# A minibinder against a Paenibacillaceae serine/threonine protein phosphatase

## The starting design and its site

The starting design was a 70-residue minibinder with three helices, of which the first and third lay against a serine/threonine protein phosphatase from Paenibacillaceae. All structures and outcomes described here were predicted by computation, and none was measured in an experiment.

Target sequence, possibly one domain of the protein: MKEGRKLFVTDIHGEYRGLIELLREMDYDGFTDRLTVGGDLIDRGPDSALVVRYLRMLQRIHPERVTVLTGNHEEMLRWYLEKRSNMWLIHGGAEALASFDRTFEDETESRASFEWLLGLPMVAQDDEYVYTHAGFMPDQPLDAQSRDVLWMTEREFYAYPAESILRATGGKTVVHGHTPCEFICCDGARLNCDLGSHTYAIEESRGLALVDLTNGEYAVYRGGTGDVSRRVWRKG

Starting binder sequence: MKFTREELANLISQRLRARLRREGPGASAADFREEIAAAVEDLVDEADRLTDEELRRRIRRIVRELLASR

Computed backbone of the complex, before any changes:
Amino acid sequence: MKEGRKLFVTDIHGEYRGLIELLREMDYDGFTDRLTVGGDLIDRGPDSALVVRYLRMLQRIHPERVTVLTGNHEEMLRWYLEKRSNMWLIHGGAEALASFDRTFEDETESRASFEWLLGLPMVAQDDEYVYTHAGFMPDQPLDAQSRDVLWMTEREFYAYPAESILRATGGKTVVHGHTPCEFICCDGARLNCDLGSHTYAIEESRGLALVDLTNGEYAVYRGGTGDVSRRVWRKG
Amino acid sequence: MKFTREELANLISQRLRARLRREGPGASAADFREEIAAAVEDLVDEADRLTDEELRRRIRRIVRELLASR
Repeated sequence: MKEGRKLFVTDIHGEYRGLIELLREMDYDGFTDRLTVGGDLIDRGPDSALVVRYLRMLQRIHPERVTVLTGNHEEMLRWYLEKRSNMWLIHGGAEALASFDRTFEDETESRASFEWLLGLPMVAQDDEYVYTHAGFMPDQPLDAQSRDVLWMTEREFYAYPAESILRATGGKTVVHGHTPCEFICCDGARLNCDLGSHTYAIEESRGLALVDLTNGEYAVYRGGTGDVSRRVWRKG
Repeated sequence: MKFTREELANLISQRLRARLRREGPGASAADFREEIAAAVEDLVDEADRLTDEELRRRIRRIVRELLASR
């Protein structure tokens, strides 16, 4: 089939260099491929503003082929901007602010970036997959989820049987992140694509994955070494 | 949103690399570095005046022309 691939990346956390290297490694083509981003673009890592700027640019140029979801780190940014909480600043937001100050001399660009981040959806889907940041409550409609689901742990989401998830999605596999894991594997209903970019305490454990949902493989960027490697998540 | 030279080069490179992969391993995008830079200089002056659709068409054309040059 000459249709483009379905690609997914999540929990980038300001890892701009890794994002660019992964898109290059996988020969990403925004004119044919579909890219979904699972939230947590910002915080902790060095280049939150560059990640945001880049994904805004890709979505503008390829609006039918680039989908960006919100995560709990973007929700904390919302609370901060709405003057409801300063929690964001101690969970990586200070690093994010420094990145925006360093990247944009014009406050207009930073404001536009923040407005774009606050407008990101929680859920998307296509004919094969449901995309979410952390998970969802299967006893509620996908379009009526509480924003609290942005904070679901892997323990909470995976406590539901795979059958319950498939029933709630109409047989679609859920693709998500939020709680880091060591490798990407589908349990029959769910695929956790978060390899702990700027999150794991041990630097050598941190990875950013670009996942090819169409061909059953993924590339991993290791920030400590700059190495990129290929792996499979679906045996042929 | 005002495009930088780097962003325009990245968009052209991405498309070019993908096309080179599909059409066989005869050349790499690195072989076109100077041609990409020249195309970006031609494009950067107009990019802010183009609609997004016009910019997409221009990028496709640039990549097609680069491929035909070999």

Along binder helix 1, E7 formed a salt bridge with target R53, N10 and Q14 hydrogen-bonded to target Y54, and L11 rested on target M57. Further along, binder R15, R21 and R22 paired with an acidic target loop carrying D27 and D29. Helix 3 covered target F31 and I61, while F3 in the binder's N-terminal loop lay against target M57, R60 and I61.

Each design below was made from, and compared with, the parent sequence, meaning the best one up to that point. All substitutions were in the binder.

## Around target F31 and Y54

L8Y/R60K was predicted to be helpful and became the parent sequence. Neither leucine nor tyrosine at binder position 8 held a steady contact with the target, and K60 on helix 3 leaned on target F31 as the arginine had. The contacts did not explain the gain, and neither substitution could be credited alone.

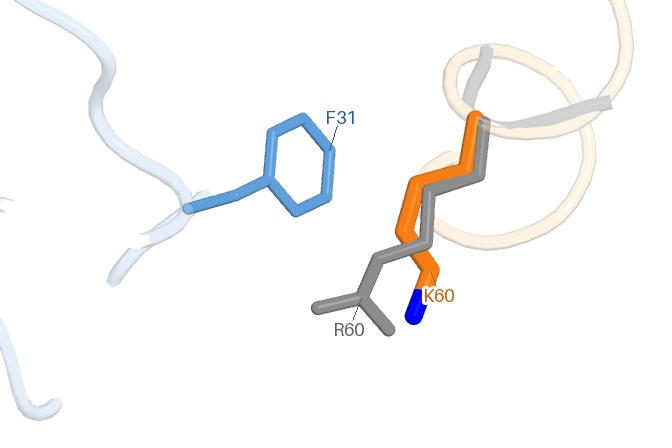
Binder R60K beside target F31, with the old side chain in gray, the new one in orange and the target in blue. These views use one predicted model apiece and draw its polar contacts as dashes; the discussion ignores those that don't recur across predictions.

R15H was predicted to be very harmful and was dropped. The helix 1 arginine had formed a salt bridge with target D29 while lying against F31. Histidine touched both but lost the charge pairing, and it hydrogen-bonded to target H62 and the backbone of target G30. Elsewhere, binder F3 left target R60 and I61 for R53, and binder Q14 reached target L23. This suggested that the new hydrogen bonds came with a less favorable seating of the helix.

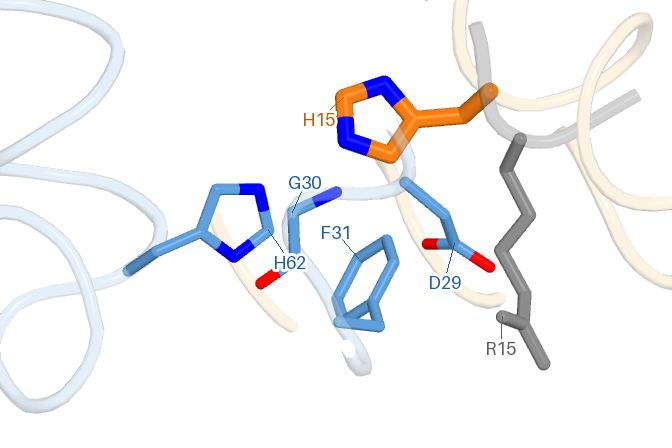
Binder R15H with target D29, G30, F31 and H62.

The prediction for N10L was that it was helpful, and it joined L8Y/R60K in the parent sequence. The asparagine on helix 1 had hydrogen-bonded to target Y54. Leucine gave up that bond, stayed against the tyrosine and also reached target I20, while binder E6 gained a hydrogen bond and packing with target Y16. An isoleucine and an aromatic ring offer a largely nonpolar surface, which probably suited leucine better than a small polar amide.

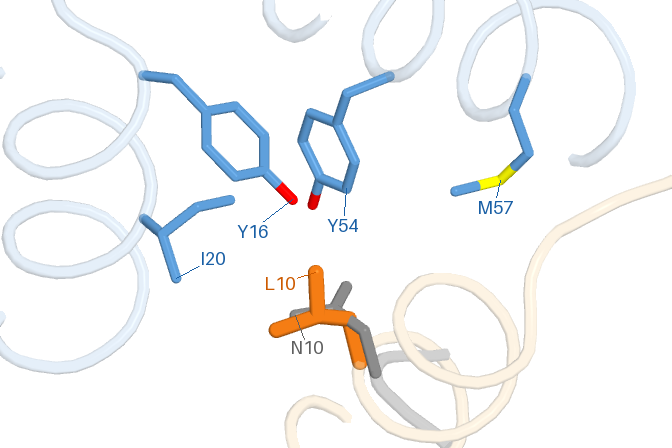
Binder N10L with target Y16, I20, Y54 and M57.

## The acidic loop and the M57 to I61 patch

M1W/R15P/R22E was predicted to be harmless, but with no gain it was not kept. At the binder's N-terminus, tryptophan covered target R56, M57 and R60 just as methionine had. Binder P15 retained target F31 and lost D29, and position 22, which had only grazed target D29, now touched target K2. The contacts of binder E6 with target Y16 disappeared. Proline usually strains a helix, so the tolerance was surprising, although a new salt bridge from binder R19 to target D29 may have made up for the lost one.

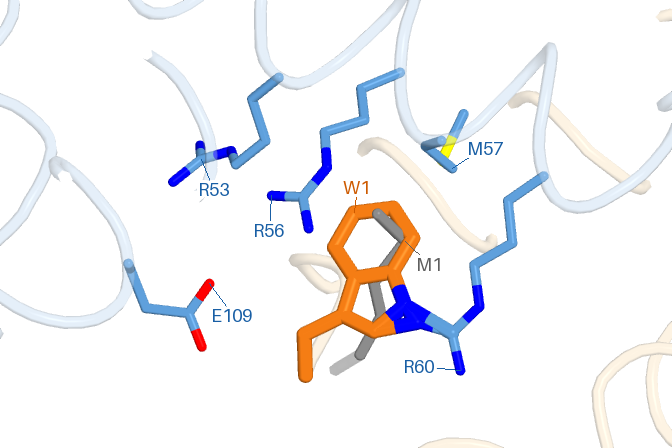
Binder M1W with target R53, R56, M57, R60 and E109.

R15H, now made in the parent sequence containing L10, was predicted to be harmless, bringing no real change, and was not adopted. Histidine replaced the salt bridge to target D29 with a hydrogen bond and remained against target D29 and F31. This time it did not engage target G30 or H62, and the other contacts held. The two R15H designs differed only at position 10, so the leucine may have steadied helix 1 enough to accommodate the histidine.

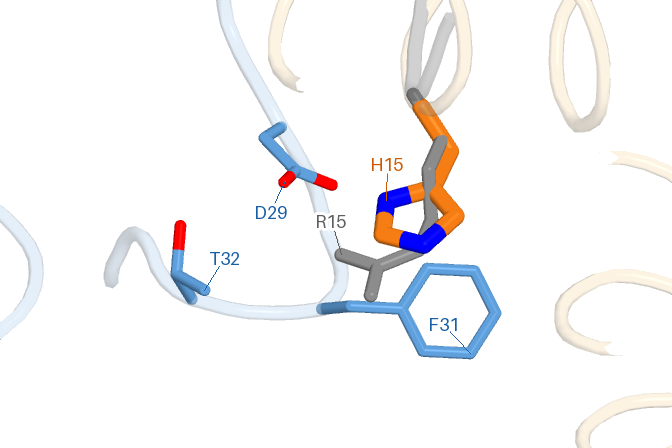
Binder R15H with target D29, F31 and T32.

L16I/R56D came out as strongly harmful in the prediction and was discarded. Binder L16 had made no lasting contact, whereas R56 on helix 3 had lain across target F31 and I61 and hydrogen-bonded to the I61 backbone. The variant could not be placed reliably on the target. Aspartate has neither the long aliphatic stem nor the hydrogen-bond donors of arginine, making R56D the likelier cause, though an effect of L16I on the fold could not be excluded.

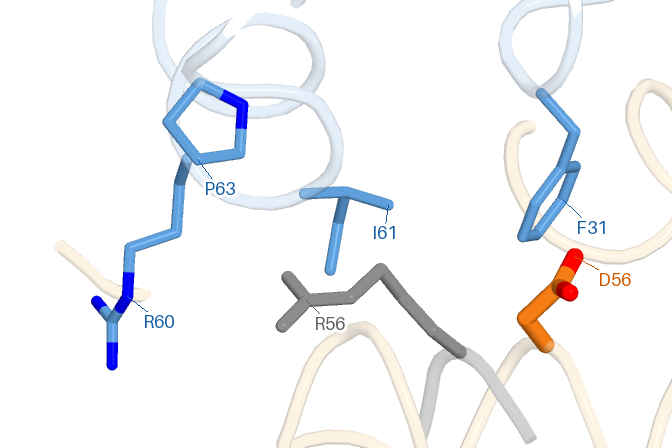
Binder R56D, laid onto the earlier design's pose, with target F31, R60, I61 and P63.

L10Y/I59F was predicted to be harmful, so the parent sequence stood. The binder adopted a different pose. Where L10 had sat on target I20 and Y54, tyrosine lay among target Y28, M57, L58, I61 and H62, hydrogen-bonding to H62 and the G30 backbone. On helix 3, F59 lost the contact that I59 had made with target F31. One or both aromatic rings may have been too bulky for the original arrangement.

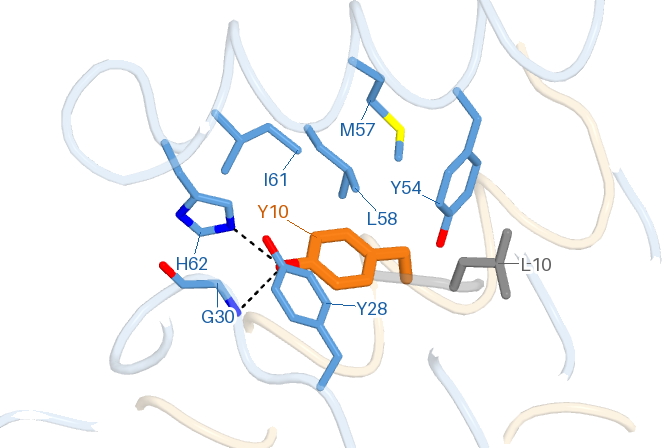
Binder L10Y with target Y28, G30, Y54, M57, L58, I61 and H62.

R17W/R21K was predicted to be harmless but no better, and was not carried forward. Tryptophan removed a positive binder charge from beside target R24 and hydrogen-bonded to target D27. Binder K21 still touched target D27 but lacked the arginine's salt bridge, and packing was lost between binder E6 and target Y16 and between binder Q14 and target Y28. Relief of the repulsion may have roughly balanced these losses.

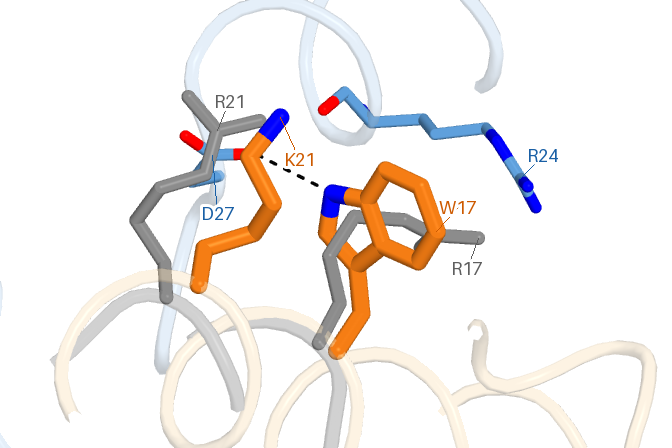
Binder R17W/R21K with target R24 and D27.

A large harmful effect was predicted for L11I/R21N, which was rejected. Binder I11 added target Y54 and L58 to the leucine's contacts with M57 and I61, while N21 reduced the salt bridge with target D27 to a hydrogen bond. Binder F3 again moved from target I61 to R53, and binder E6 let go of target Y16. The beta-branched isoleucine may have reseated helix 1, or the lost charge may have mattered, but the design did not separate the two.

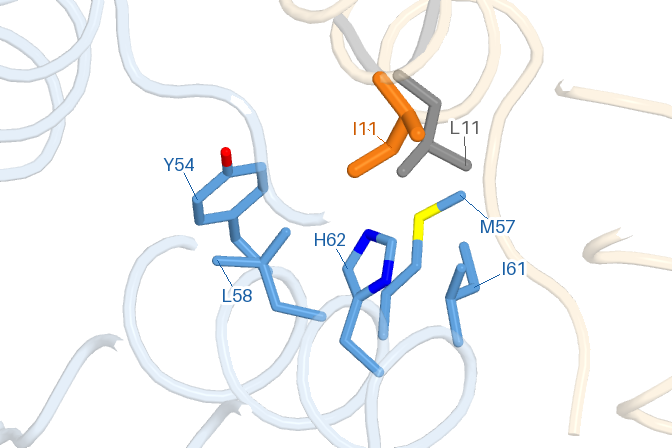
Binder L11I with target Y54, M57, L58, I61 and H62.

## Helix 3 and the loop before it

L10E/R56M was predicted to be severely harmful and went no further. No dependable pose emerged, so the new contacts were unknown. In the parent's arrangement, glutamate would have put a charge against target I20 and Y54, where shedding its water would be costly. The methionine side chain could not have donated the arginine's hydrogen bond to the backbone of target I61. Either could have contributed.

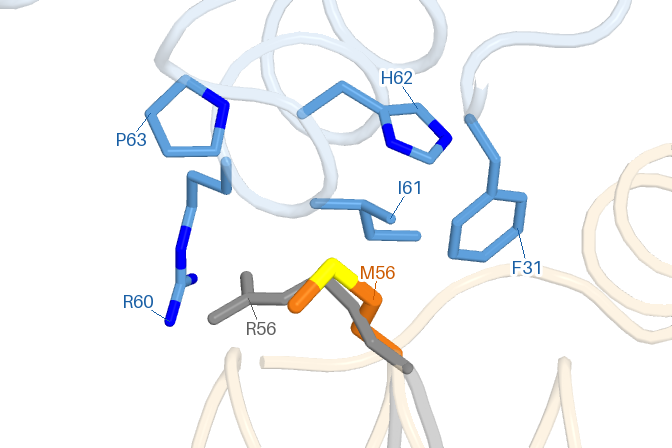
Binder R56M with target F31, R60, I61, H62 and P63.

T51S was predicted to be harmless and left the parent sequence unchanged. Neither threonine nor serine at this binder loop position engaged the target steadily. Exchanging one small hydroxyl side chain for another there probably altered little.

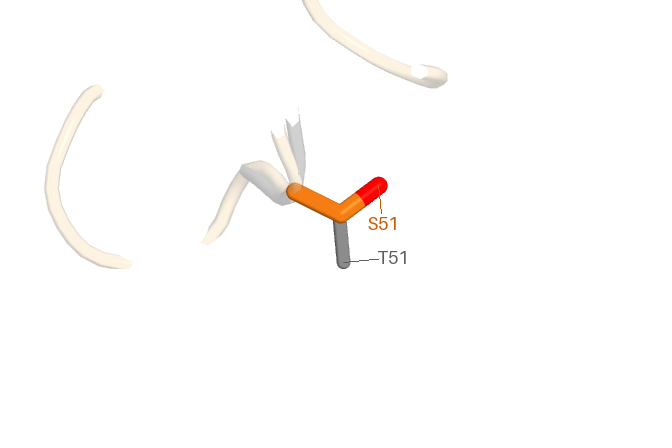
Binder T51S, with no target residue close enough to be drawn.

For R21G/R56M the predicted effect was very harmful, and the design was set aside. Binder G21 lost all contact with target D27, and binder R17 also came away from that aspartate. Binder M56 kept the packing on target F31 and I61 but not the backbone hydrogen bond. Polar contacts were thus removed from both interface helices at once, and glycine may also have loosened helix 1.

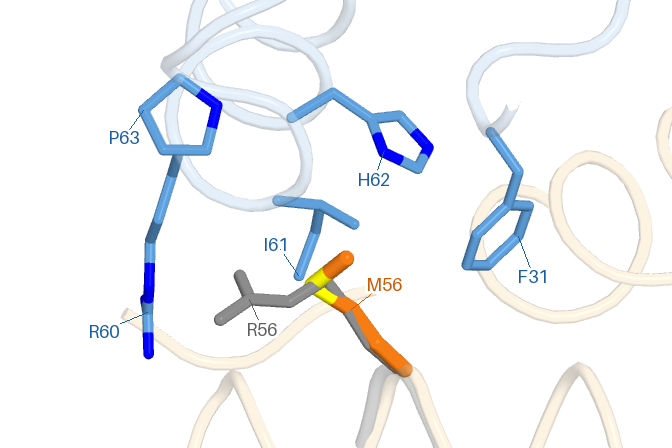
Binder R56M among target F31, R60, I61, H62 and P63.

## Around target R53 and D29, and the binder's periphery

E7Q was predicted to be harmless, about level with the parent sequence, and was not retained. Glutamine stayed against target M57 and traded the salt bridge with target R53 for a hydrogen bond to that residue's backbone. A negative charge near the start of helix 1 therefore seemed dispensable when a polar side chain of similar size took its place.

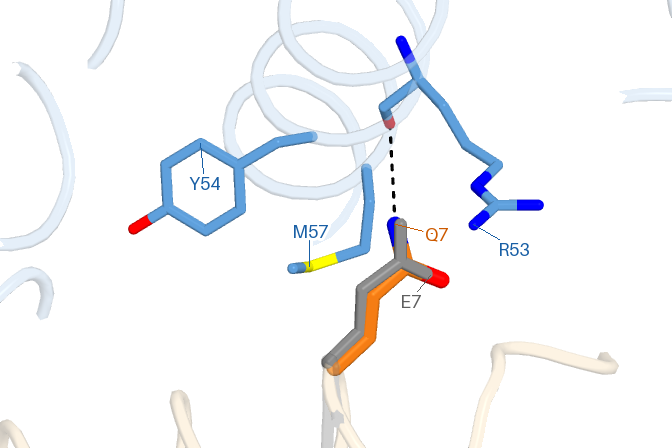
Binder E7Q with target R53, Y54 and M57.

R15H/R22E/R56D was predicted to be highly harmful and was not kept. The variant had no trustworthy placement on the target. In the parent sequence, these arginines had paired with target D29 (R15), brushed it (R22) and covered target F31 and I61 (R56). R15H and R22E had each appeared in a tolerated design from this parent, which pointed toward R56D. The combined shift toward negative charge near an acidic loop was also a plausible cause.

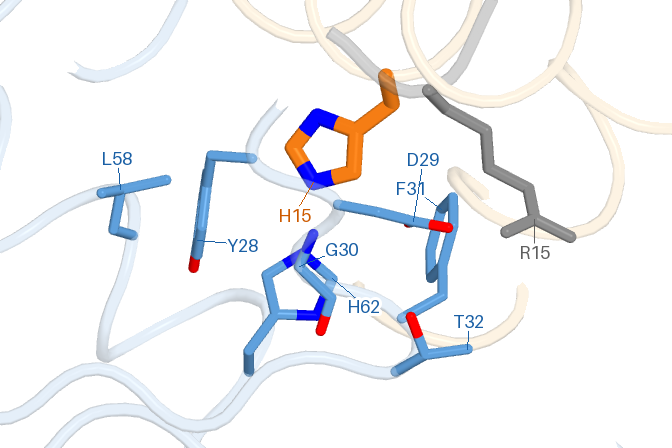
Binder R15H with target Y28, D29, G30, F31, T32, L58 and H62.

R15F alone was predicted to be very harmful and was dropped. Phenylalanine lost the salt bridge and spread over target Y28, D29, G30, F31 and H62. Binder F3 moved from target I61 to R53, binder Q14 bonded to the backbone of target L23, and binder E6 lost target Y16. Much of this echoed the first R15H design. Since other designs had tolerated losing the arginine, the likelier problem was a ring reaching toward target G30 and H62 and displacing the helix.

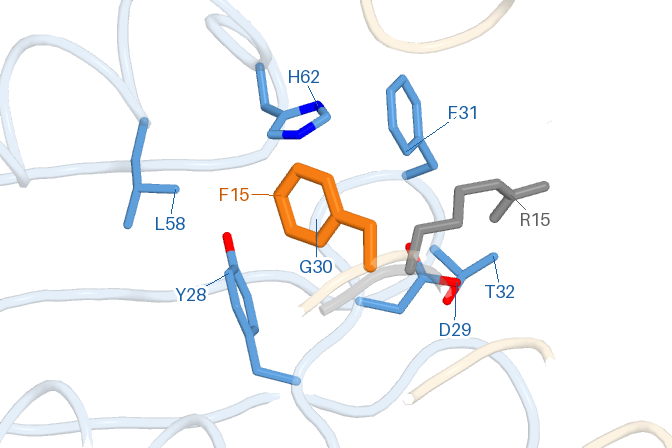
Binder R15F with target Y28, D29, G30, F31, T32, L58 and H62.

D42R/R64E/L66M was predicted to be helpful and became the parent sequence. Position 42 on helix 2 and positions 64 and 66 on helix 3 had no stable target contact before or after. Binder R56 gained packing on target H62, and binder K2 came near the like-charged target R60. These changes did not clearly explain the gain, which may have arisen within the binder's own fold and could not be assigned to one substitution.

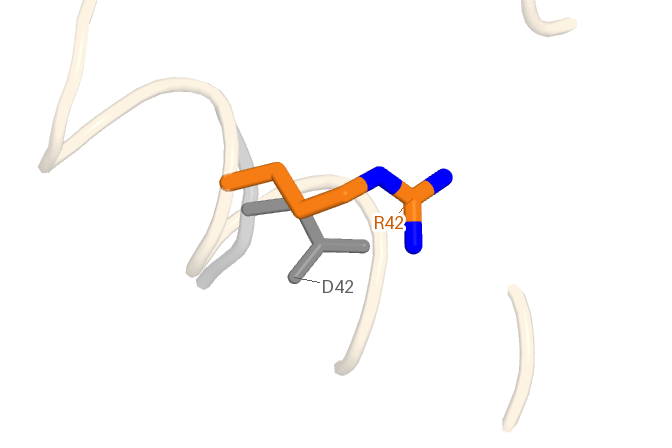
Binder D42R, with no target residue near enough to be shown.

## The whole interface

The best design carried L8Y/N10L/D42R/R60K/R64E/L66M. It was predicted to be far better than the starting design, and its interface was modelled with confidence.

Final binder sequence: MKFTREEYALLISQRLRARLRREGPGASAADFREEIAAAVERLVDEADRLTDEELRRRIKRIVEEMLASR

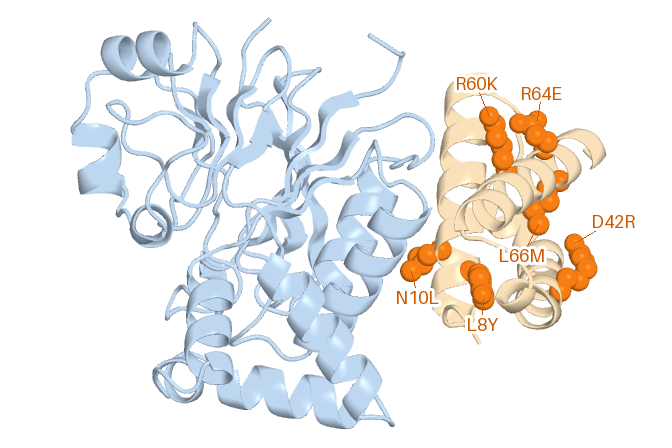
The final complex, with the target in pale blue, the binder in pale orange and the side chains that differ from the start as orange spheres.

The predictions favored a binder that covered the target's nonpolar surface with nonpolar side chains: leucine at position 10 on target I20 and Y54, F3 and L11 on target M57 and I61, L55 on target I61, and I59 on target F31. Of these, only L10 was shown to help in isolation. Polar partners surrounded them, with binder E6 at target Y16, Q14 at target Y54, and either glutamate or glutamine at position 7 beside target R53.

At target D27 and D29, the predictions favored keeping long, positive side chains, supplied by binder R15, R21 and R22, although positions 15 and 22 tolerated some replacements. They also favored keeping binder R56 across target F31 and I61. Every design that replaced it, or that made position 21 neutral, fared far worse, though each carried other substitutions too.

The changes to avoid were phenylalanine at position 15, histidine there without L10, and, on the weaker evidence of paired substitutions, glutamate or tyrosine at position 10, isoleucine at 11 and phenylalanine at 59. Extra contacts at one position were no sign of predicted improvement when the rest of helix 1 shifted along with them.